User: My target is the HicB family antitoxin of a Paenibacillus type II toxin-antitoxin system: MSKAFTILVEEDYASRNFSAYVPELRLNVVGDTEEDVISSVKDLISAELEKPLAIKTFAAKIVSVNIETIQSGKYANA
My starting antibody Fv is: VH: QVQLQQPGTDLVKPGASVKLSCKASGYTSTDFLFHWVKQRPGQGLEWIGNISLKDGFTNQNEKFKNKATLTVDKSSSTAYMHLSSLTSEDSAVYYCAIRGNLRLYWGQGTTLTVSS VL: DIVMTQSQKFMSTSVGDRVSVTCKASQNVLQFVAWYQQKPGQSPKALIYSASYRVSGVPDRFTGSGSGTDFTLTISDVQSEDLTEYFCEQAYSYPLTFGGGTKLEIK
How does it sit?

Model: Nothing here is measured; structures and binding effects all come from computation. Numbering is sequential along each chain, and residues without a VH or VL label are the target's.

VH Leu102 rests against Val29, Val30, Ser40 and Leu44, between a strand and a helix. VL Phe32 covers that strand, while VL Tyr49 and Tyr53 meet the helix. VH His35, VH Arg99 and VL Tyr94 converge on loop residue Asp32, and VH Asp55 pairs with Arg16.

User: Are VH R99K and N101K, in CDR-H3, bad news for binding?

Model: No, the prediction is neutral. VH Lys99 loses arginine's salt bridge to Asp32, while VH Lys101 forms one with Asp43, so the effects may cancel.

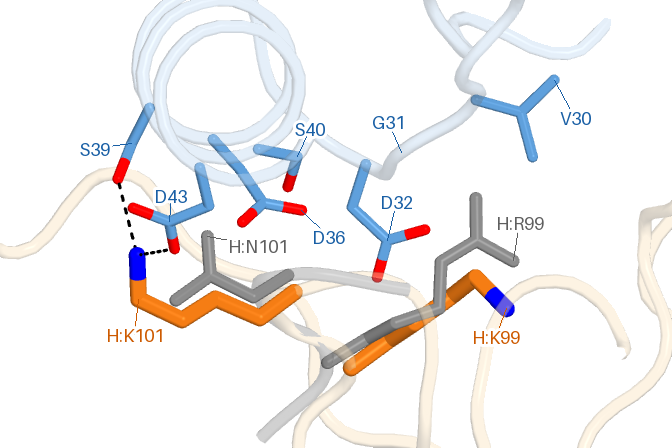
VH R99K and N101K near Asp32, Asp36 and Asp43, with old side chains gray, new ones orange and target residues blue. Each close-up shows one of several predicted models, with close polar atoms joined by dashes; some don't hold up in repeat predictions, and the text doesn't count them.

User: Do VL F32Y and Y92L improve binding?

Model: No, they are predicted to be roughly neutral. VL Tyr32 covers Asn28 through Val30 as phenylalanine does, and VL position 92 goes from grazing Asn17 to no lasting contact.

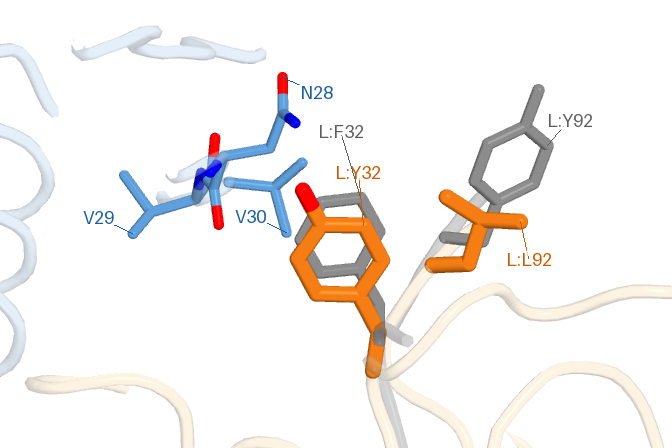
VL F32Y and Y92L with Asn28, Val29 and Val30.

User: Compared with the running best, do VH N101S and VL Y53I improve binding?

Model: No, predicted binding declines. VH Ser101 gives up the hydrogen bond to Ser39. VL Ile53 keeps Leu44 but loses Ala47 and the hydrogen bond to Glu48. Either substitution could be responsible.

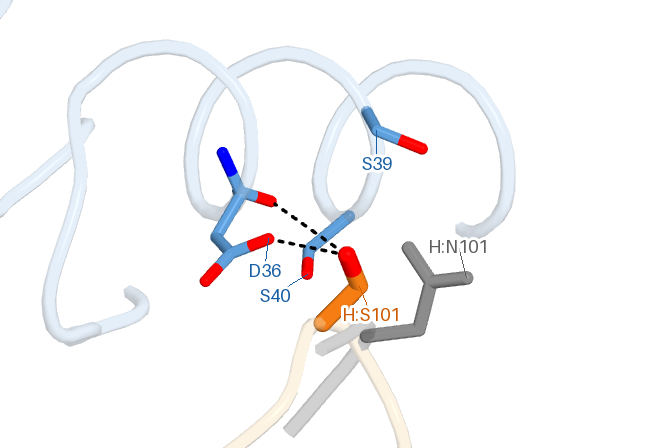
VH N101S beside Asp36, Ser39 and Ser40.

User: What's VH L33I, in CDR-H1, likely to do to binding?

Model: Likely nothing. The similarly sized isoleucine still lies against Asp32 and adds Thr33, while VH Arg99 slips off Gly31.

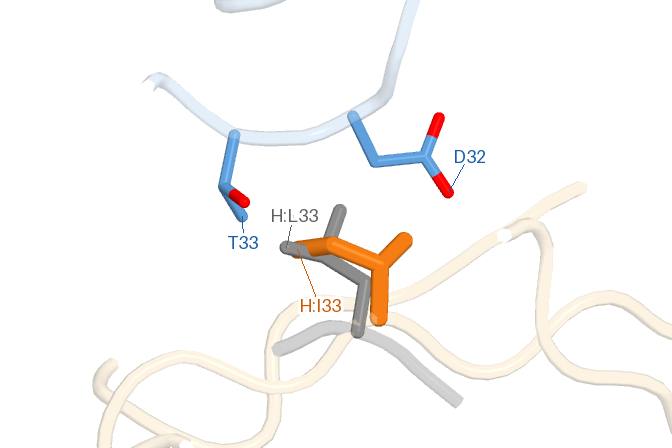
VH L33I beside Asp32 and Thr33.

User: Say whether VL Y53H with Y94S raises binding.

Model: It doesn't; predicted binding is flat. VL His53 retains only Leu44, and VL Ser94 lets go of Ser15 and Asp32. The contacts don't explain why these losses are tolerated.

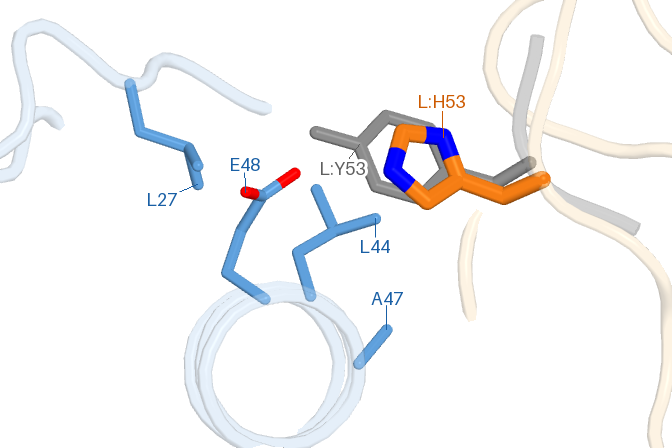
VL Y53H near Leu44, Ala47 and Glu48.

User: Would ordering VH L102D give me a better binder?

Model: No, a worse one is predicted, and its placement is uncertain. Aspartate probably suits neither the greasy Val29, Val30 and Leu44 that leucine touches nor the nearby negative Asp43.

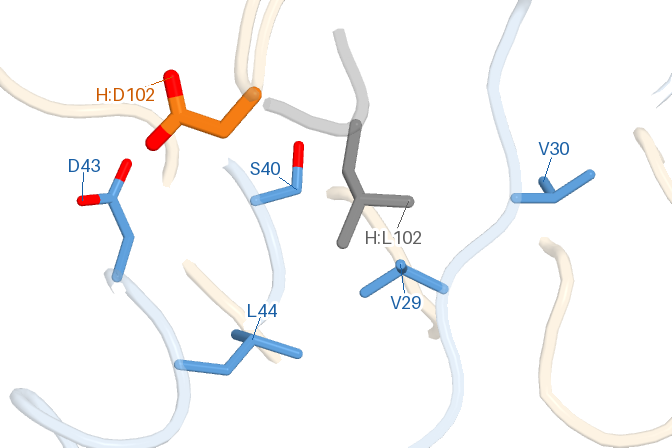
VH L102D with Val29, Val30, Asp43 and Leu44.

User: Are VH D31L and R103H bad news for binding?

Model: Yes, predicted binding suffers badly. In the running best, VH Asp31 leans on Thr33 and VH Arg103 brushes Asp43. This design has no reliable pose, so the cause is unclear, though losing positive charge near Asp43 may contribute.

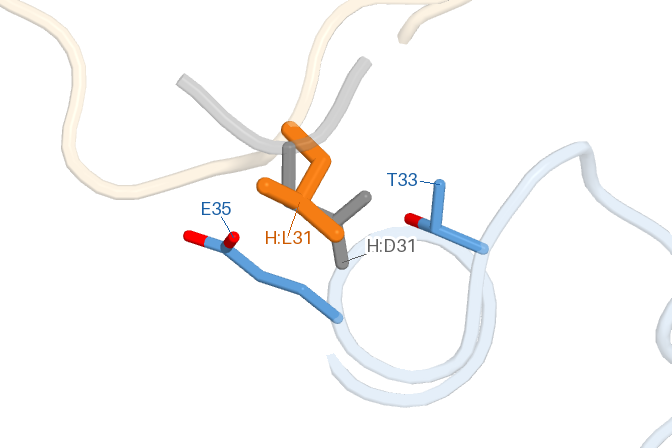
VH D31L, laid onto the earlier design's pose, near Thr33 and Glu35.

User: Does VH F32V improve binding?

Model: No, it comes out roughly neutral in the prediction. This CDR-H1 ring only skims Thr33, so valine's lack of contact probably costs little.

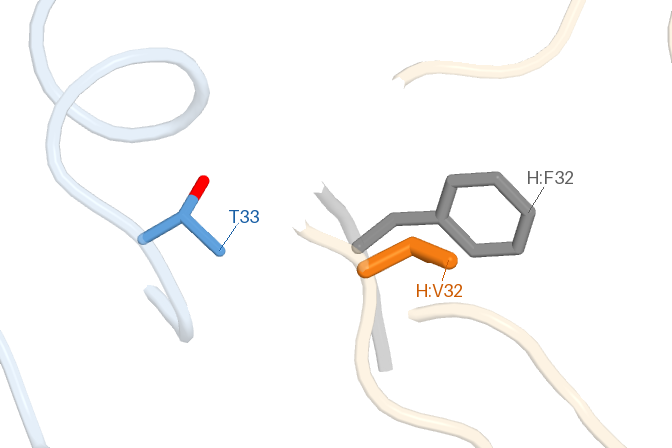
VH F32V near Thr33.

User: Against the running best, do VH L33I and G100R improve binding?

Model: Yes, predicted binding improves, and this design replaces the start as the running best. VH Ile33 stays on Asp32, while VH Arg100 lies against Asp36, which glycine hardly reaches. Since L33I alone is neutral, the gain probably comes from the arginine or the pairing; positive charge should suit this acidic helix.

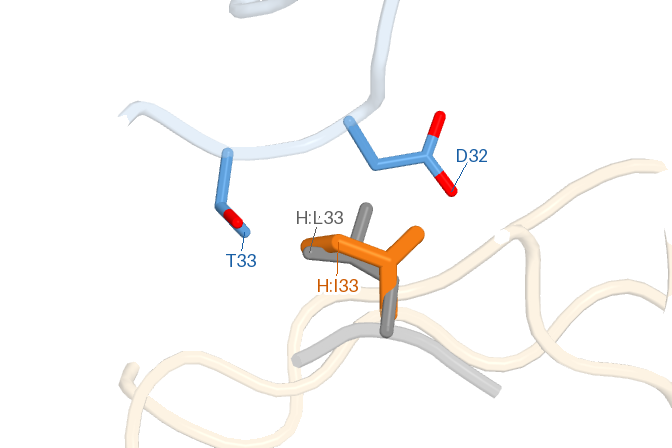
VH L33I with Asp32 and Thr33.

User: What's VH N101D likely to do to binding?

Model: Likely diminish it sharply. Aspartate has nearly asparagine's shape, but loses the hydrogen bonds to Ser39 and Ser40 and puts negative charge beside Asp36 and Asp43. Repulsion is the probable cause.

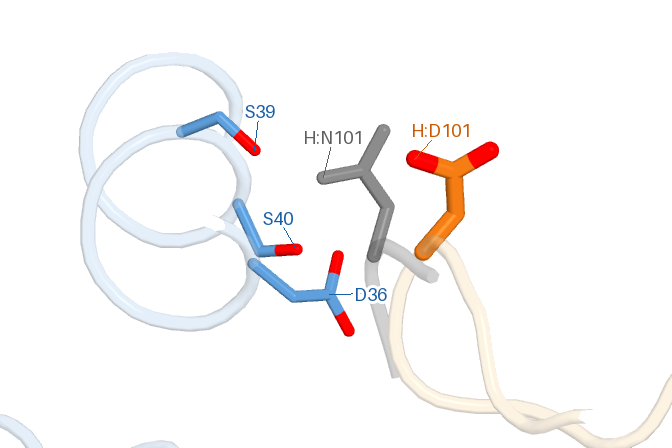
VH N101D beside Asp36, Ser39 and Ser40.

User: Say whether VH I33F with L102F raises binding.

Model: It doesn't; it lowers predicted binding. VH Phe33 adds Thr33, but VH Phe102 keeps only the two valines, losing Ser40 and Leu44. The ring may fit poorly between strand and helix, though neither substitution is isolated.

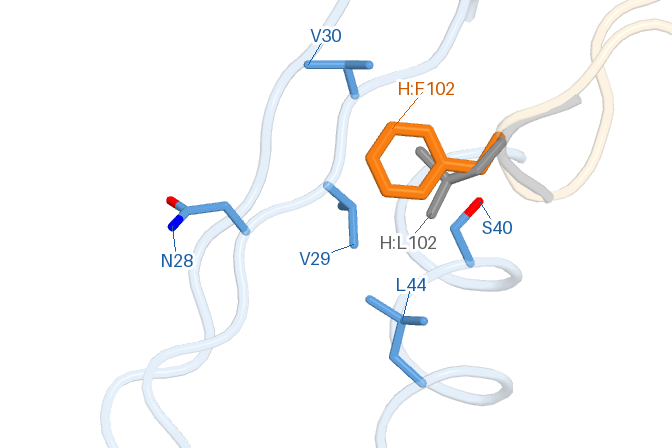
VH L102F with Val29, Val30, Ser40 and Leu44.

User: Would ordering VH L104F give me a better binder?

Model: Yes, a better one is predicted, and it becomes the running best. Neither side chain holds a contact with the target, and VH Asp31, Arg99 and Arg100 each lose one. Contacts don't explain the gain; perhaps the ring supports CDR-H3 from within.

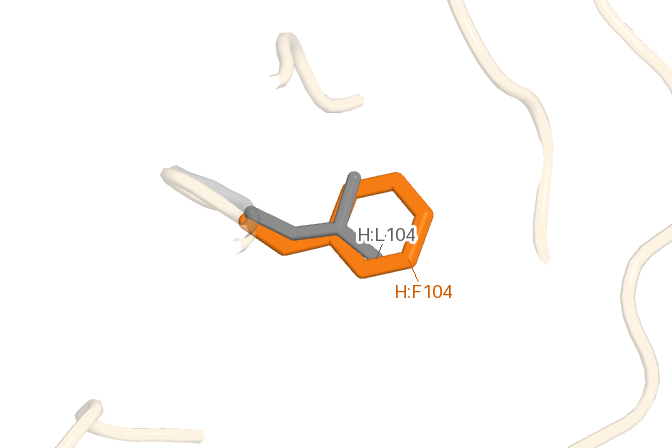
VH L104F, with no target residue close enough to draw.

User: Are VH R99N and VL Y94F bad news for binding?

Model: Yes, predicted binding suffers. VL Phe94 keeps Ser15 and adds Asn17. VH Asn99, like the arginine at this stage, only brushes Asp32 and Asp36, but it lacks the charge that may attract them.

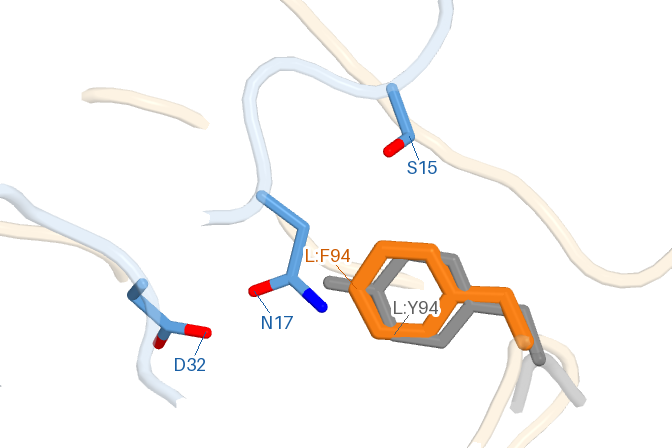
VL Y94F near Ser15, Asn17 and Asp32.

User: Do VH N101H, VL Y53R and VL Y94F improve binding?

Model: No, they make predicted binding worse. VH His101 loses the hydrogen bonds to Ser40, VL Arg53 gains a salt bridge to Glu48 but leaves Ala47, and VL Phe94 again adds Asn17. Framework residue VL Tyr49 also stops resting on the helix. No single substitution can be blamed.

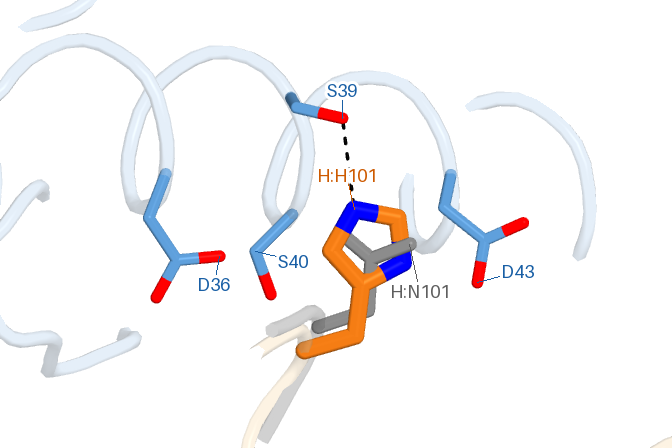
VH N101H beside Asp36, Ser39, Ser40 and Asp43.

User: Compared with the running best, do VH R99T and VL F32I improve binding?

Model: No, predicted binding declines. VH Thr99 still grazes Asp32 and Asp36, now without a charge. VL Ile32 keeps Val30 but drops Asn28 and Val29. Either loss could matter.

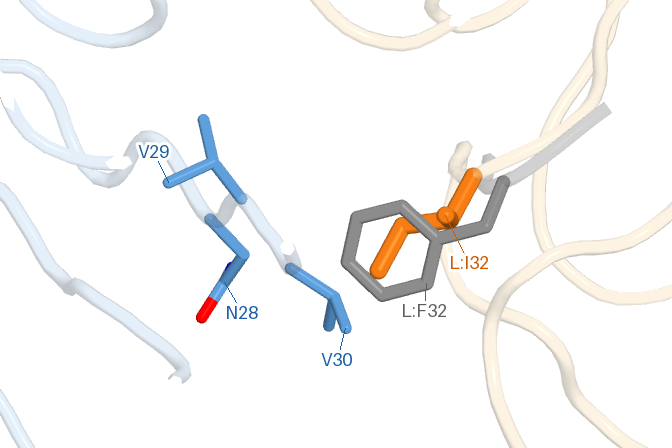
VL F32I with Asn28, Val29 and Val30.

User: What's VH R99Q likely to do to binding?

Model: Likely diminish it greatly, with no dependable pose. This substitution isolates the position: arginine matters despite scarcely touching Asp32 and Asp36. Charge is a plausible reason, since the lysine design holds level while those with asparagine, threonine or glutamine fall.

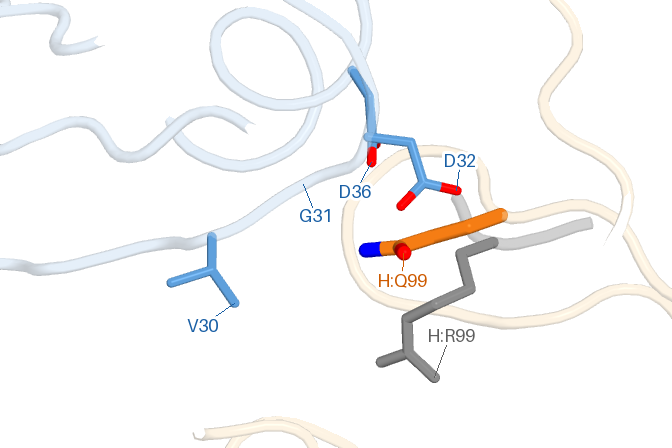
VH R99Q, laid onto the earlier design's pose, near Asp32 and Asp36.

User: Say whether VH N101K with VL F32N and S50V raises binding.

Model: It does in the prediction, making this the running best. VH Lys101 keeps only its backbone hydrogen bond to Asp36, though its charge may suit the helix. VL Asn32 trades ring packing for a hydrogen bond to Val30's backbone. VL Val50 settles against Val29 and Leu44, where serine just grazes Leu44. The credit can't be divided.

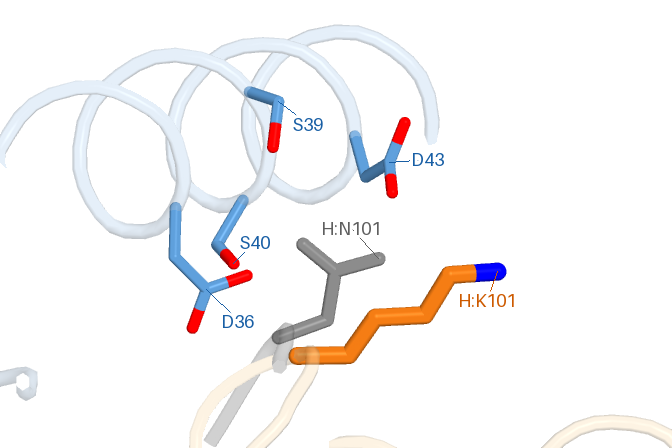
VH N101K near Asp36, Ser39, Ser40 and Asp43.

User: Which design is best overall?

Model: That last one, carrying VH L33I, G100R, N101K and L104F with VL F32N and S50V. It is predicted to bind far better than the start, with a confidently modelled interface.
Its sequence is: VH: QVQLQQPGTDLVKPGASVKLSCKASGYTSTDFIFHWVKQRPGQGLEWIGNISLKDGFTNQNEKFKNKATLTVDKSSSTAYMHLSSLTSEDSAVYYCAIRRKLRFYWGQGTTLTVSS VL: DIVMTQSQKFMSTSVGDRVSVTCKASQNVLQNVAWYQQKPGQSPKALIYVASYRVSGVPDRFTGSGSGTDFTLTISDVQSEDLTEYFCEQAYSYPLTFGGGTKLEIK

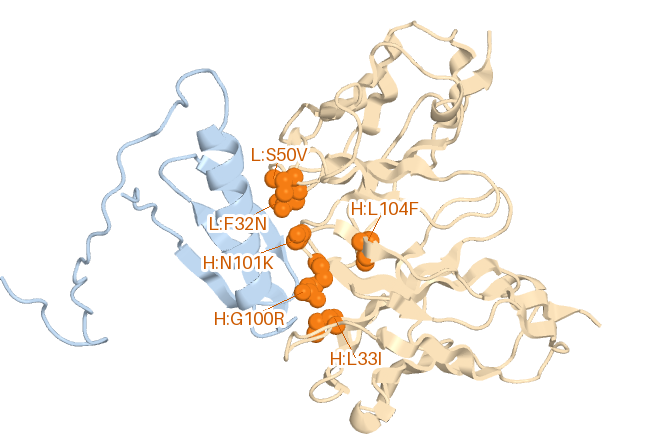
The final complex, target pale blue and binder pale orange, with side chains that differ from the start as orange spheres.

User: What does this target want from a binder?

Model: The predictions favor a positively charged CDR-H3 facing Asp32, Asp36 and Asp43: arginine at VH 99 and 100, and lysine or asparagine at VH 101. Aliphatic side chains suit the Val29 and Leu44 patch, with VH Leu102 joined by VL Val50 in the best design. VL 32 can meet the strand with a ring or, in that design, a hydrogen bond. Phenylalanine is favored at VH 104, apparently indirectly.

VH His35 on Asp32, and VH Asp55, Phe57 and Asn59 around Ser15 and Arg16, persist but are never varied. VL Tyr53 and Tyr94 also remain, though one design tolerates replacing both.

The predictions argue against aspartate at VH 101 or 102 and an uncharged VH 99. Less certainly, they disfavor phenylalanine at VH 102, and they strongly disfavor VH D31L with R103H as a pair.